# Designing a minibinder against a bacterial acetyltransferase

The target is a bacterial acetyltransferase: MQHLLEIDYLEKLKDYYVGDKAIIHKYARIYNMSNQKEYISIGNETVIDGELLVFKYGGQISIGNNCYVGMGTRIWSGEKVQIGNDVLISHNVNIIDTNSHELDYIERAESYHQLVRNDHKQYKGNIVTKEIIIEDNVWISFNVTILKGVRIGQGAIIAANTVITKNVPSFVMMGGNPAYIIKKLD

The starting binder is: HDDDDDGGVMSVIEAFLELERLMEASAPPEDYEAFQDRLAESVRRNPRLRARKIQVRGDLAAIEVILAPNPDPGVPRRREERIARIRAALEES

Predicted complex (target, then binder):
Amino acid sequence: MQHLLEIDYLEKLKDYYVGDKAIIHKYARIYNMSNQKEYISIGNETVIDGELLVFKYGGQISIGNNCYVGMGTRIWSGEKVQIGNDVLISHNVNIIDTNSHELDYIERAESYHQLVRNDHKQYKGNIVTKEIIIEDNVWISFNVTILKGVRIGQGAIIAANTVITKNVPSFVMMGGNPAYIIKKLD
Amino acid sequence: HDDDDDGGVMSVIEAFLELERLMEASAPPEDYEAFQDRLAESVRRNPRLRARKIQVRGDLAAIEVILAPNPDPGVPRRREERIARIRAALEES
């Protein structure tokens, strides 16, 4: 039963590259709305328990080798989310390279009208996107939020409940909202 | 997935998840000490865990820094007081 469910689930949703010995949990959700297989890439021995989504209007998710993406975590891309090797991402993390909607309330009302008529995951409108880069050996604890345009340097640790809105240097521990350097790790 | 598990030897993901679970639960010091003992044995026997820099400090002060940053840097905090505040904040959130 378990094996049959996994095969059926993966075949139904398989619109992505997956490396050797990677494990996609049976409750993981991988949504490639672009229909371009290369826009979701999961490296060797990486384990996905969370959700990956590429919007129809754009997006790309690349996850390297030996990573973990925890349960309840969402990686949503309208432009590009690039995750290196040996990255550990806990549960209930949000990694989102888009603002979701416009800042101008009139534009937002117009985009919402189009979105309701045309499927909210297909229509970008005037939404701002900016790529996210997470370098090798990063550790992201639970309930962290990573917003658009952030680069997290190699070996950084992001403490639980942190909101990251700006670049993070290599080999630091970050915490808080707004985030600040708790300590240097090298 | 990997049937070569030696029973009791933690993988990198298992060590990561166990530490994350202890932190989220605001576990008492003895649970961290038990985890550290298992981790030390697993590091000795698991090359992947040894190569990873998942470091759990031997004292609660290092764990406290991981669990929650100090939002009020002007007030000195003892280890026990800080743990109690983290537990209260987690219960309210």

All structures and binding outcomes here are computational estimates, and none has been measured.

Step 1. The binder takes I13F, F16K, R57E and N70W. Its I13 touches target V47 and Y68, and its F16 lies against target Y68, L88, I89, S90 and W139; the other two make no steady contact. The edits are expected to reduce affinity, so the starting design remains the current lead. No reliable binding pose emerges, plausibly because lysine brings a charge into a largely hydrophobic patch.

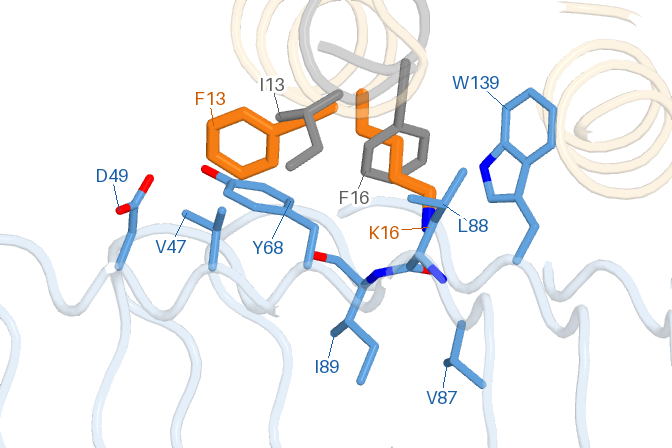
F16K and I13F overlaid on the earlier pose, with old side chains gray, new ones orange, and target residues, including V47, Y68 and W139, blue. Dashes in these pictures mark polar contacts in a single prediction; the text follows the consensus of the predictions, so the two can differ.

Step 2. V12L enlarges a side chain touching target L88, while I63V trims one without steady target contact. Predicted affinity falls, and the pair is dropped. The variant cannot be placed confidently, and the contacts do not reveal which edit is responsible.

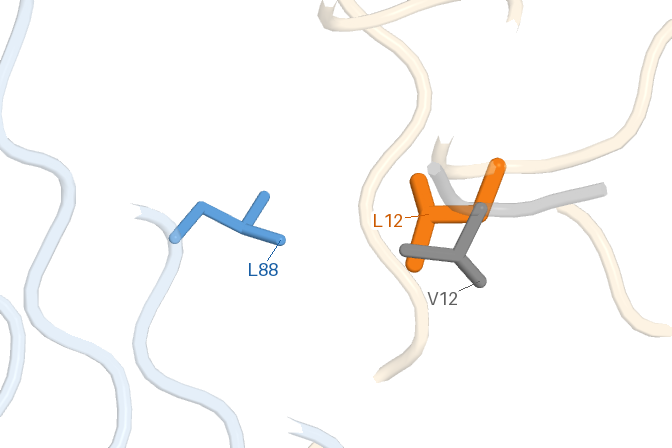
V12L beside target L88.

Step 3. F16L replaces the ring lying against target L88 and W139, and E20F replaces a glutamate that hydrogen-bonds to target S90, W139, S141 and the F142 backbone. This is expected to reduce affinity. The pose becomes uncertain; phenylalanine cannot make those hydrogen bonds, which probably contributes.

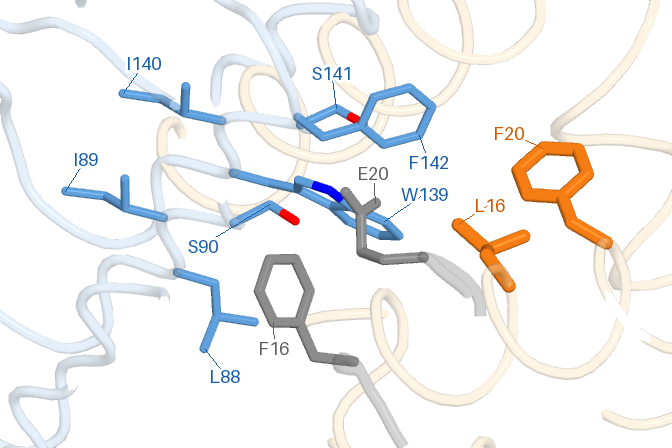
F16L and E20F overlaid on the earlier pose near target L88, S90, W139 and S141.

Step 4. E20R alters the same hydrogen-bonding position, alongside I13S, I54F and N70F. Binder I13 touches target V47 and Y68, binder I54 touches target W139, and binder N70 has no steady partner. Weaker binding is predicted, with no dependable pose. Arginine, a hydrogen-bond donor, probably cannot stand in for an acceptor, though the other edits may also matter.

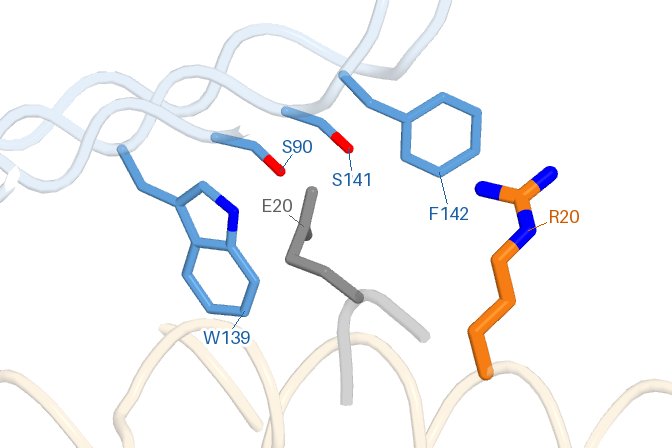
E20R overlaid on the earlier pose near target S90, W139, S141 and F142.

Step 5. F16M puts a flexible chain in the hydrophobic patch. R52F replaces a loop arginine that forms a salt bridge with target D86 and hydrogen-bonds to its backbone. Together they are expected to reduce affinity. No convincing complex results, and losing the charge pair is one plausible cause.

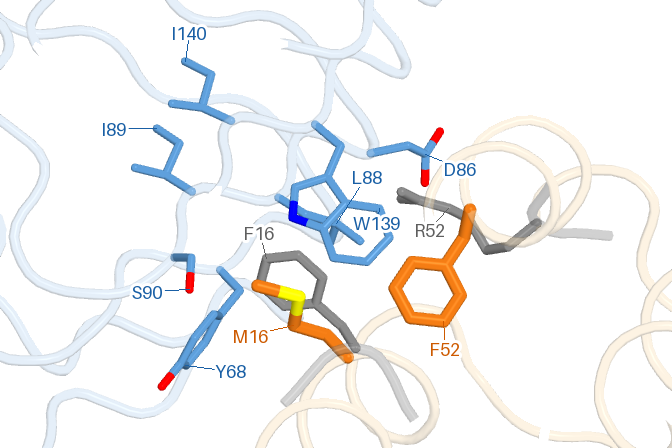
F16M and R52F near target Y68, D86, L88 and W139.

Step 6. The edits are E24M, R48S, R57A and R79F. Binder E24 hydrogen-bonds to target H91 and touches F142, while binder R48 pairs with target E45 and hydrogen-bonds to N66. The other two lack steady contacts. Affinity is expected to drop. The placement is unreliable, and the loss cannot be assigned to any one edit.

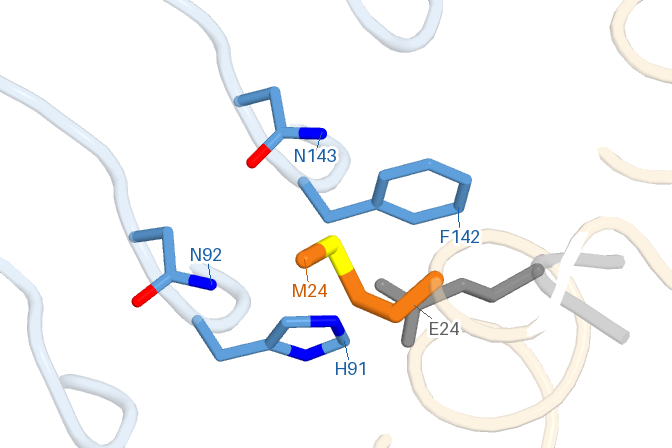
E24M overlaid on the earlier pose near target H91 and F142.

Step 7. L17F enlarges a residue resting on target Y68, and R52A shortens the partner of target D86. The prediction is reduced affinity, without a trustworthy pose. As in step 5, the missing salt bridge is a suspect, though the added ring may also fit poorly.

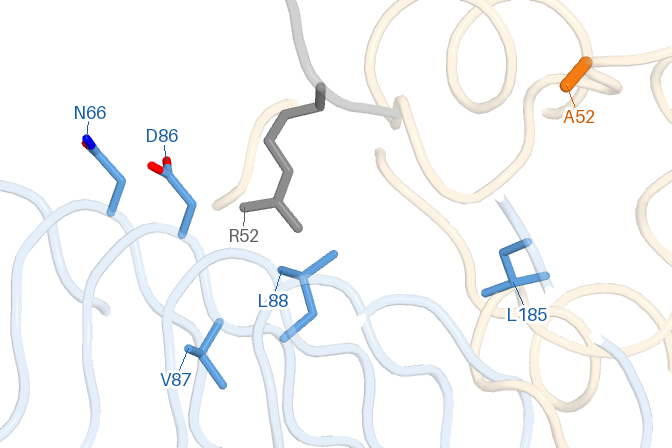
R52A overlaid on the earlier pose near target N66 and D86.

Step 8. L19I reshapes a side chain touching target W139, and E20D shortens the acid that reaches target S90, W139 and S141. These edits are expected to reduce affinity. The pose is unresolved. Aspartate keeps the charge but may lack the reach, and isoleucine's different branching could also contribute.

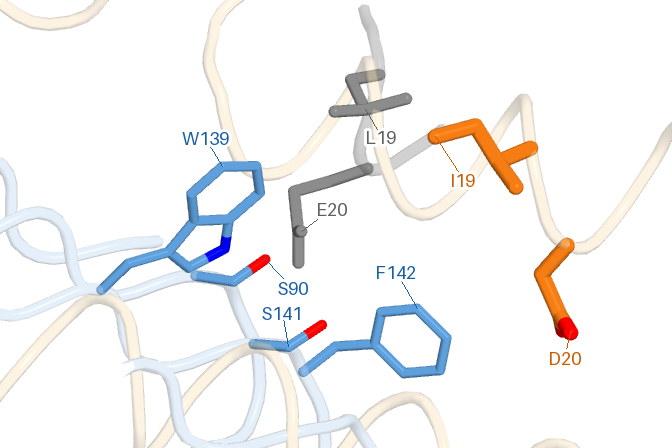
E20D and L19I overlaid on the earlier pose near target S90, W139 and S141.

Step 9. E24N changes the partner of target H91, and R48M changes that of target E45 and N66. Modelled affinity declines, so the starting design is still the current lead. With no reliable placement, it is unclear whether disturbing these polar contacts explains the decline.

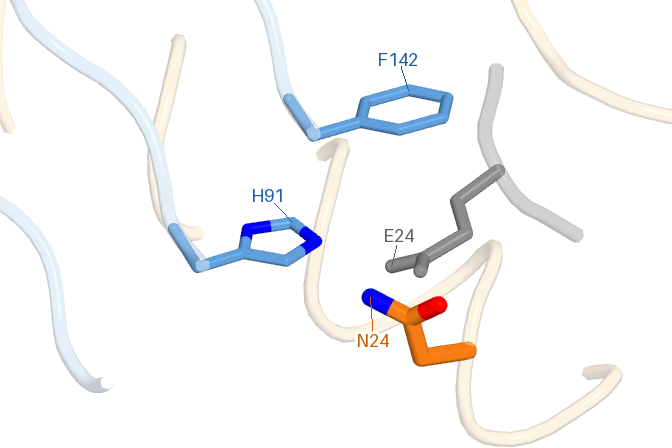
E24N overlaid on the earlier pose near target H91 and F142.

Step 10. Q55L in binder helix 4 and P76A in helix 5 replace residues without steady target contacts. They are expected to enhance affinity greatly, and this variant becomes the current lead. The pose shifts: binder L55 meets target L88 and W139, binder I54 gains target N137 and F171, and binder A61 reaches target K183. Leucine covering hydrophobic surface is the likely reason, although removing a proline could help indirectly by steadying helix 5.

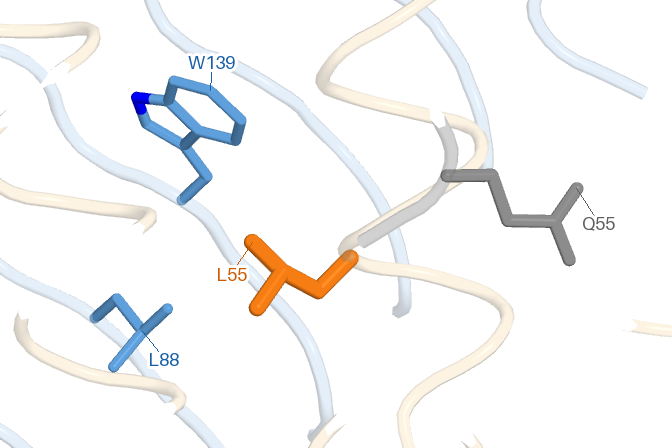
Q55L near target L88 and W139, with the old binder overlaid on the new pose.

Step 11. R52M and E64S replace the binder's salt-bridge partners for target D86 and K183, respectively. A large reduction in affinity is expected, and neither edit is kept. The complex cannot be modelled confidently, suggesting that one or both charge pairs help position the binder.

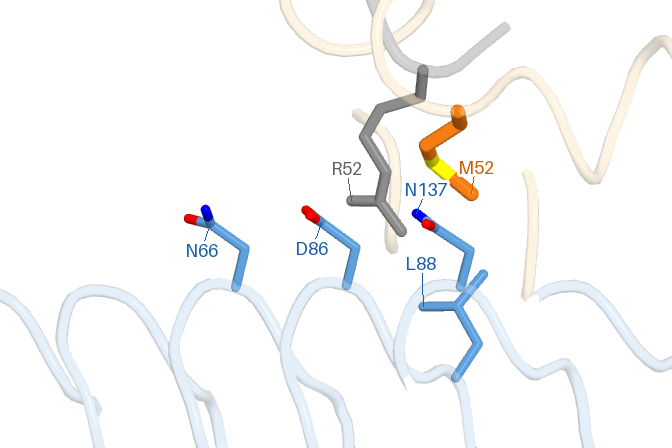
R52M near target N66, D86, L88 and N137.

Step 12. V12L comes with Q36M, D59F and E81A. In the current lead, V12 only grazes target L88, D59 rests against target W139, and the other two have no steady partners. The set is expected to enhance affinity, and all four edits join the current lead. Binder L12 now sits against target L88, binder F59 covers target L88 and W139, and binder M23 also reaches that tryptophan. Binder R52 moves its hydrogen bond from the backbone of target D86 to that of N66. An aromatic ring probably suits this hydrophobic surface better than an acid, but no edit is isolated, and V12L also appeared in the rejected step 2.

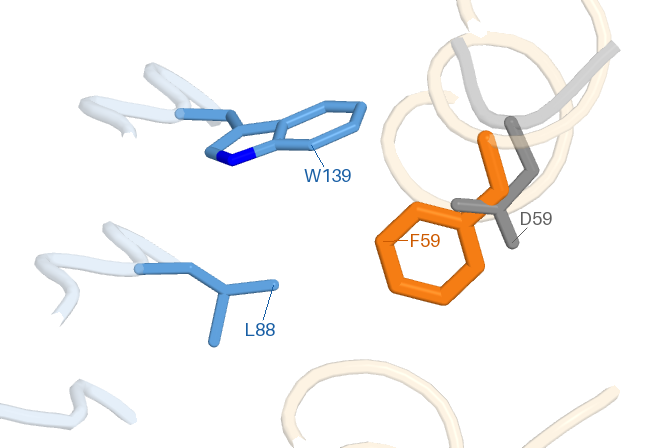
D59F beside target L88 and W139.

Step 13. F16M replaces the ring in the hydrophobic patch, and E24M replaces the hydrogen-bond partner of target H91. Expected affinity is essentially unchanged, and the current lead stays. Binder M16 keeps the ring's contacts except target I89, while binder M24 still touches target F142 but loses the hydrogen bond. Both positions seem to tolerate methionine here, hinting that companion edits or the earlier binder explain steps 5 and 6.

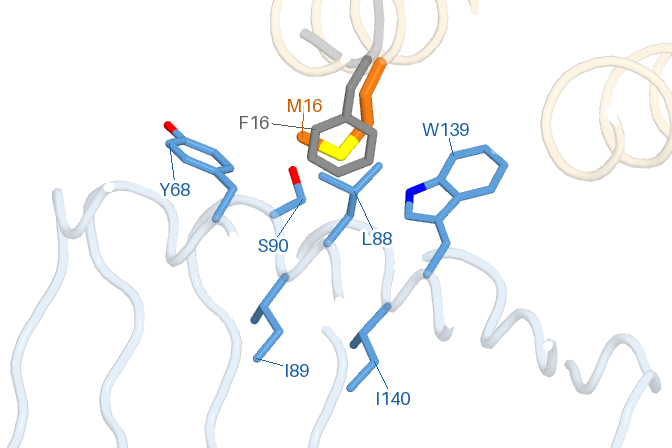
F16M among target Y68, L88, I89, S90 and W139.

Step 14. R52V replaces the arginine bonded to target D86 and the N66 backbone, and E64K reverses the charge facing target K183. This is expected to reduce affinity sharply. No credible pose remains. Neither salt bridge can form, and the new lysine may repel the target's own.

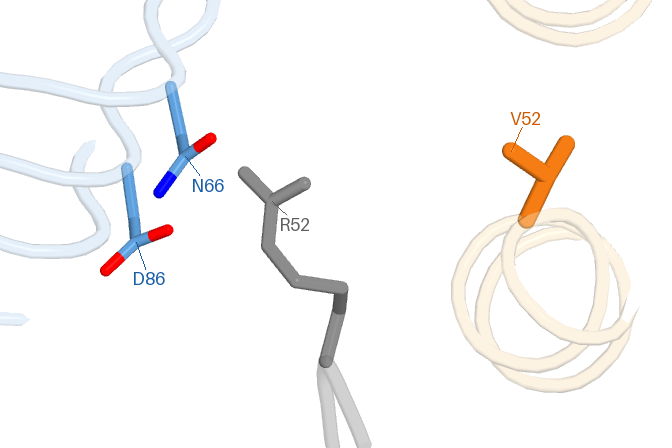
R52V overlaid on the earlier pose near target N66 and D86.

Step 15. E20A shortens the residue bonded to target S90, W139, S141 and F142. L55F enlarges a leucine now seated against target D86, L88 and N137. Predicted affinity falls steeply, and the binder's placement is uncertain. Lost hydrogen bonds would fit the other edits at binder position 20, though crowding by the ring is also possible.

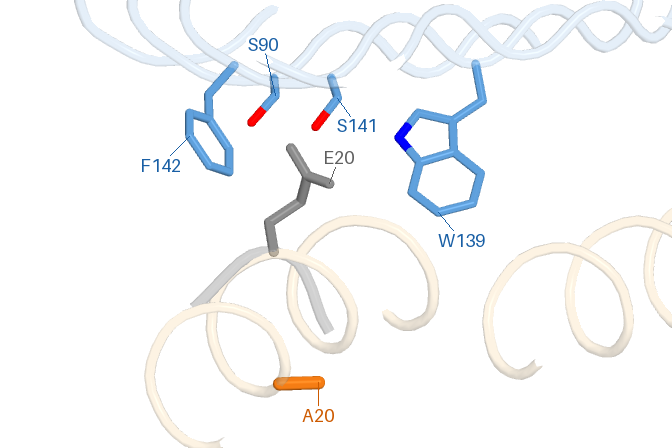
E20A overlaid on the earlier pose near target S90, W139, S141 and F142.

Step 16. The binder takes F16Y in the hydrophobic patch, L17R against target Y68, R52K opposite target D86 and N66, and A62S against target W139. The combination is expected to reduce affinity. Binder Y16 adds hydrogen bonds to target S90, and binder R17 bonds to target Y68 and pairs with D49. Binder K52 keeps only the salt bridge, and S62 keeps its contact, while binder L12 and E20 lose some packing. The new polar bonds may not repay the cost of shedding water and loosening the fit.

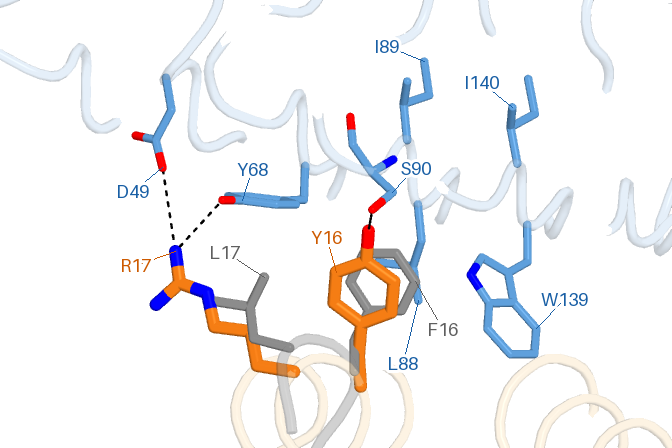
F16Y and L17R near target D49, Y68, S90 and W139.

Step 17. L12S, F16I, L19T and F59L all change binder residues lying against target L88, W139 or both. Much weaker binding is predicted. Binder S12 loses steady contact, T19 only brushes target W139, and binder L59 no longer reaches target L88. Binder I16 retains just target L88 and W139. The smaller side chains probably leave the hydrophobic patch poorly covered.

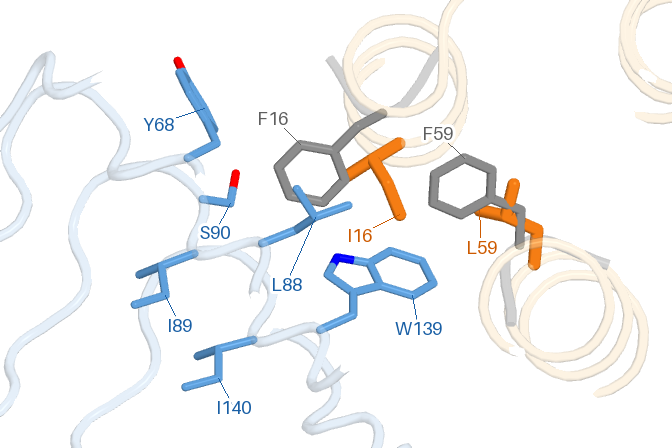
F16I and F59L near target Y68, L88 and W139.

Step 18. R48E reverses the charge paired with target E45, and E92A changes a residue with no steady partner. Little change in affinity is expected, so the current lead stands. Neither new residue holds a target contact, which suggests that this salt bridge is dispensable here.

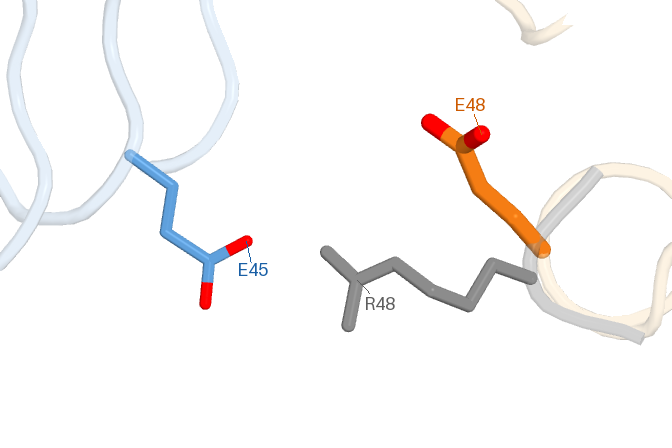
R48E near target E45.

The best design overall comes from step 12. It carries V12L, Q36M, Q55L, D59F, P76A and E81A, has a confidently modelled interface, and is predicted to bind far better than the starting binder.

Its sequence is: HDDDDDGGVMSLIEAFLELERLMEASAPPEDYEAFMDRLAESVRRNPRLRARKILVRGFLAAIEVILAPNPDPGVARRREARIARIRAALEES

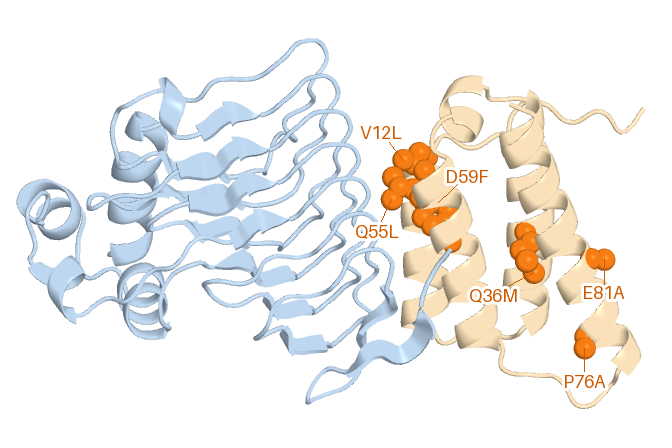
The final complex, with the target pale blue, the binder pale orange, and side chains that differ from the start as orange spheres.

For this target, the predictions favor broad hydrophobic coverage of L88, W139 and nearby Y68. Binder helix 1 supplies L12, I13, F16, L17, L19 and M23, and helix 4 adds L55, F59 and A62. Both predicted gains include replacing a polar residue in helix 4 with a hydrophobic one that meets this patch. Binder position 16 appears to want a large nonpolar side chain, either phenylalanine or methionine.

Around the patch, the predictions favor keeping binder E20 for its hydrogen bonds near target S90 and S141, binder R52 opposite target D86, and binder E64 opposite target K183, although none is changed alone. Binder positions 24 and 48 look more forgiving in the final design. The changes to avoid are shrinking the hydrophobic side chains together, making them polar, and removing or reversing the charges at binder positions 20, 52 and 64.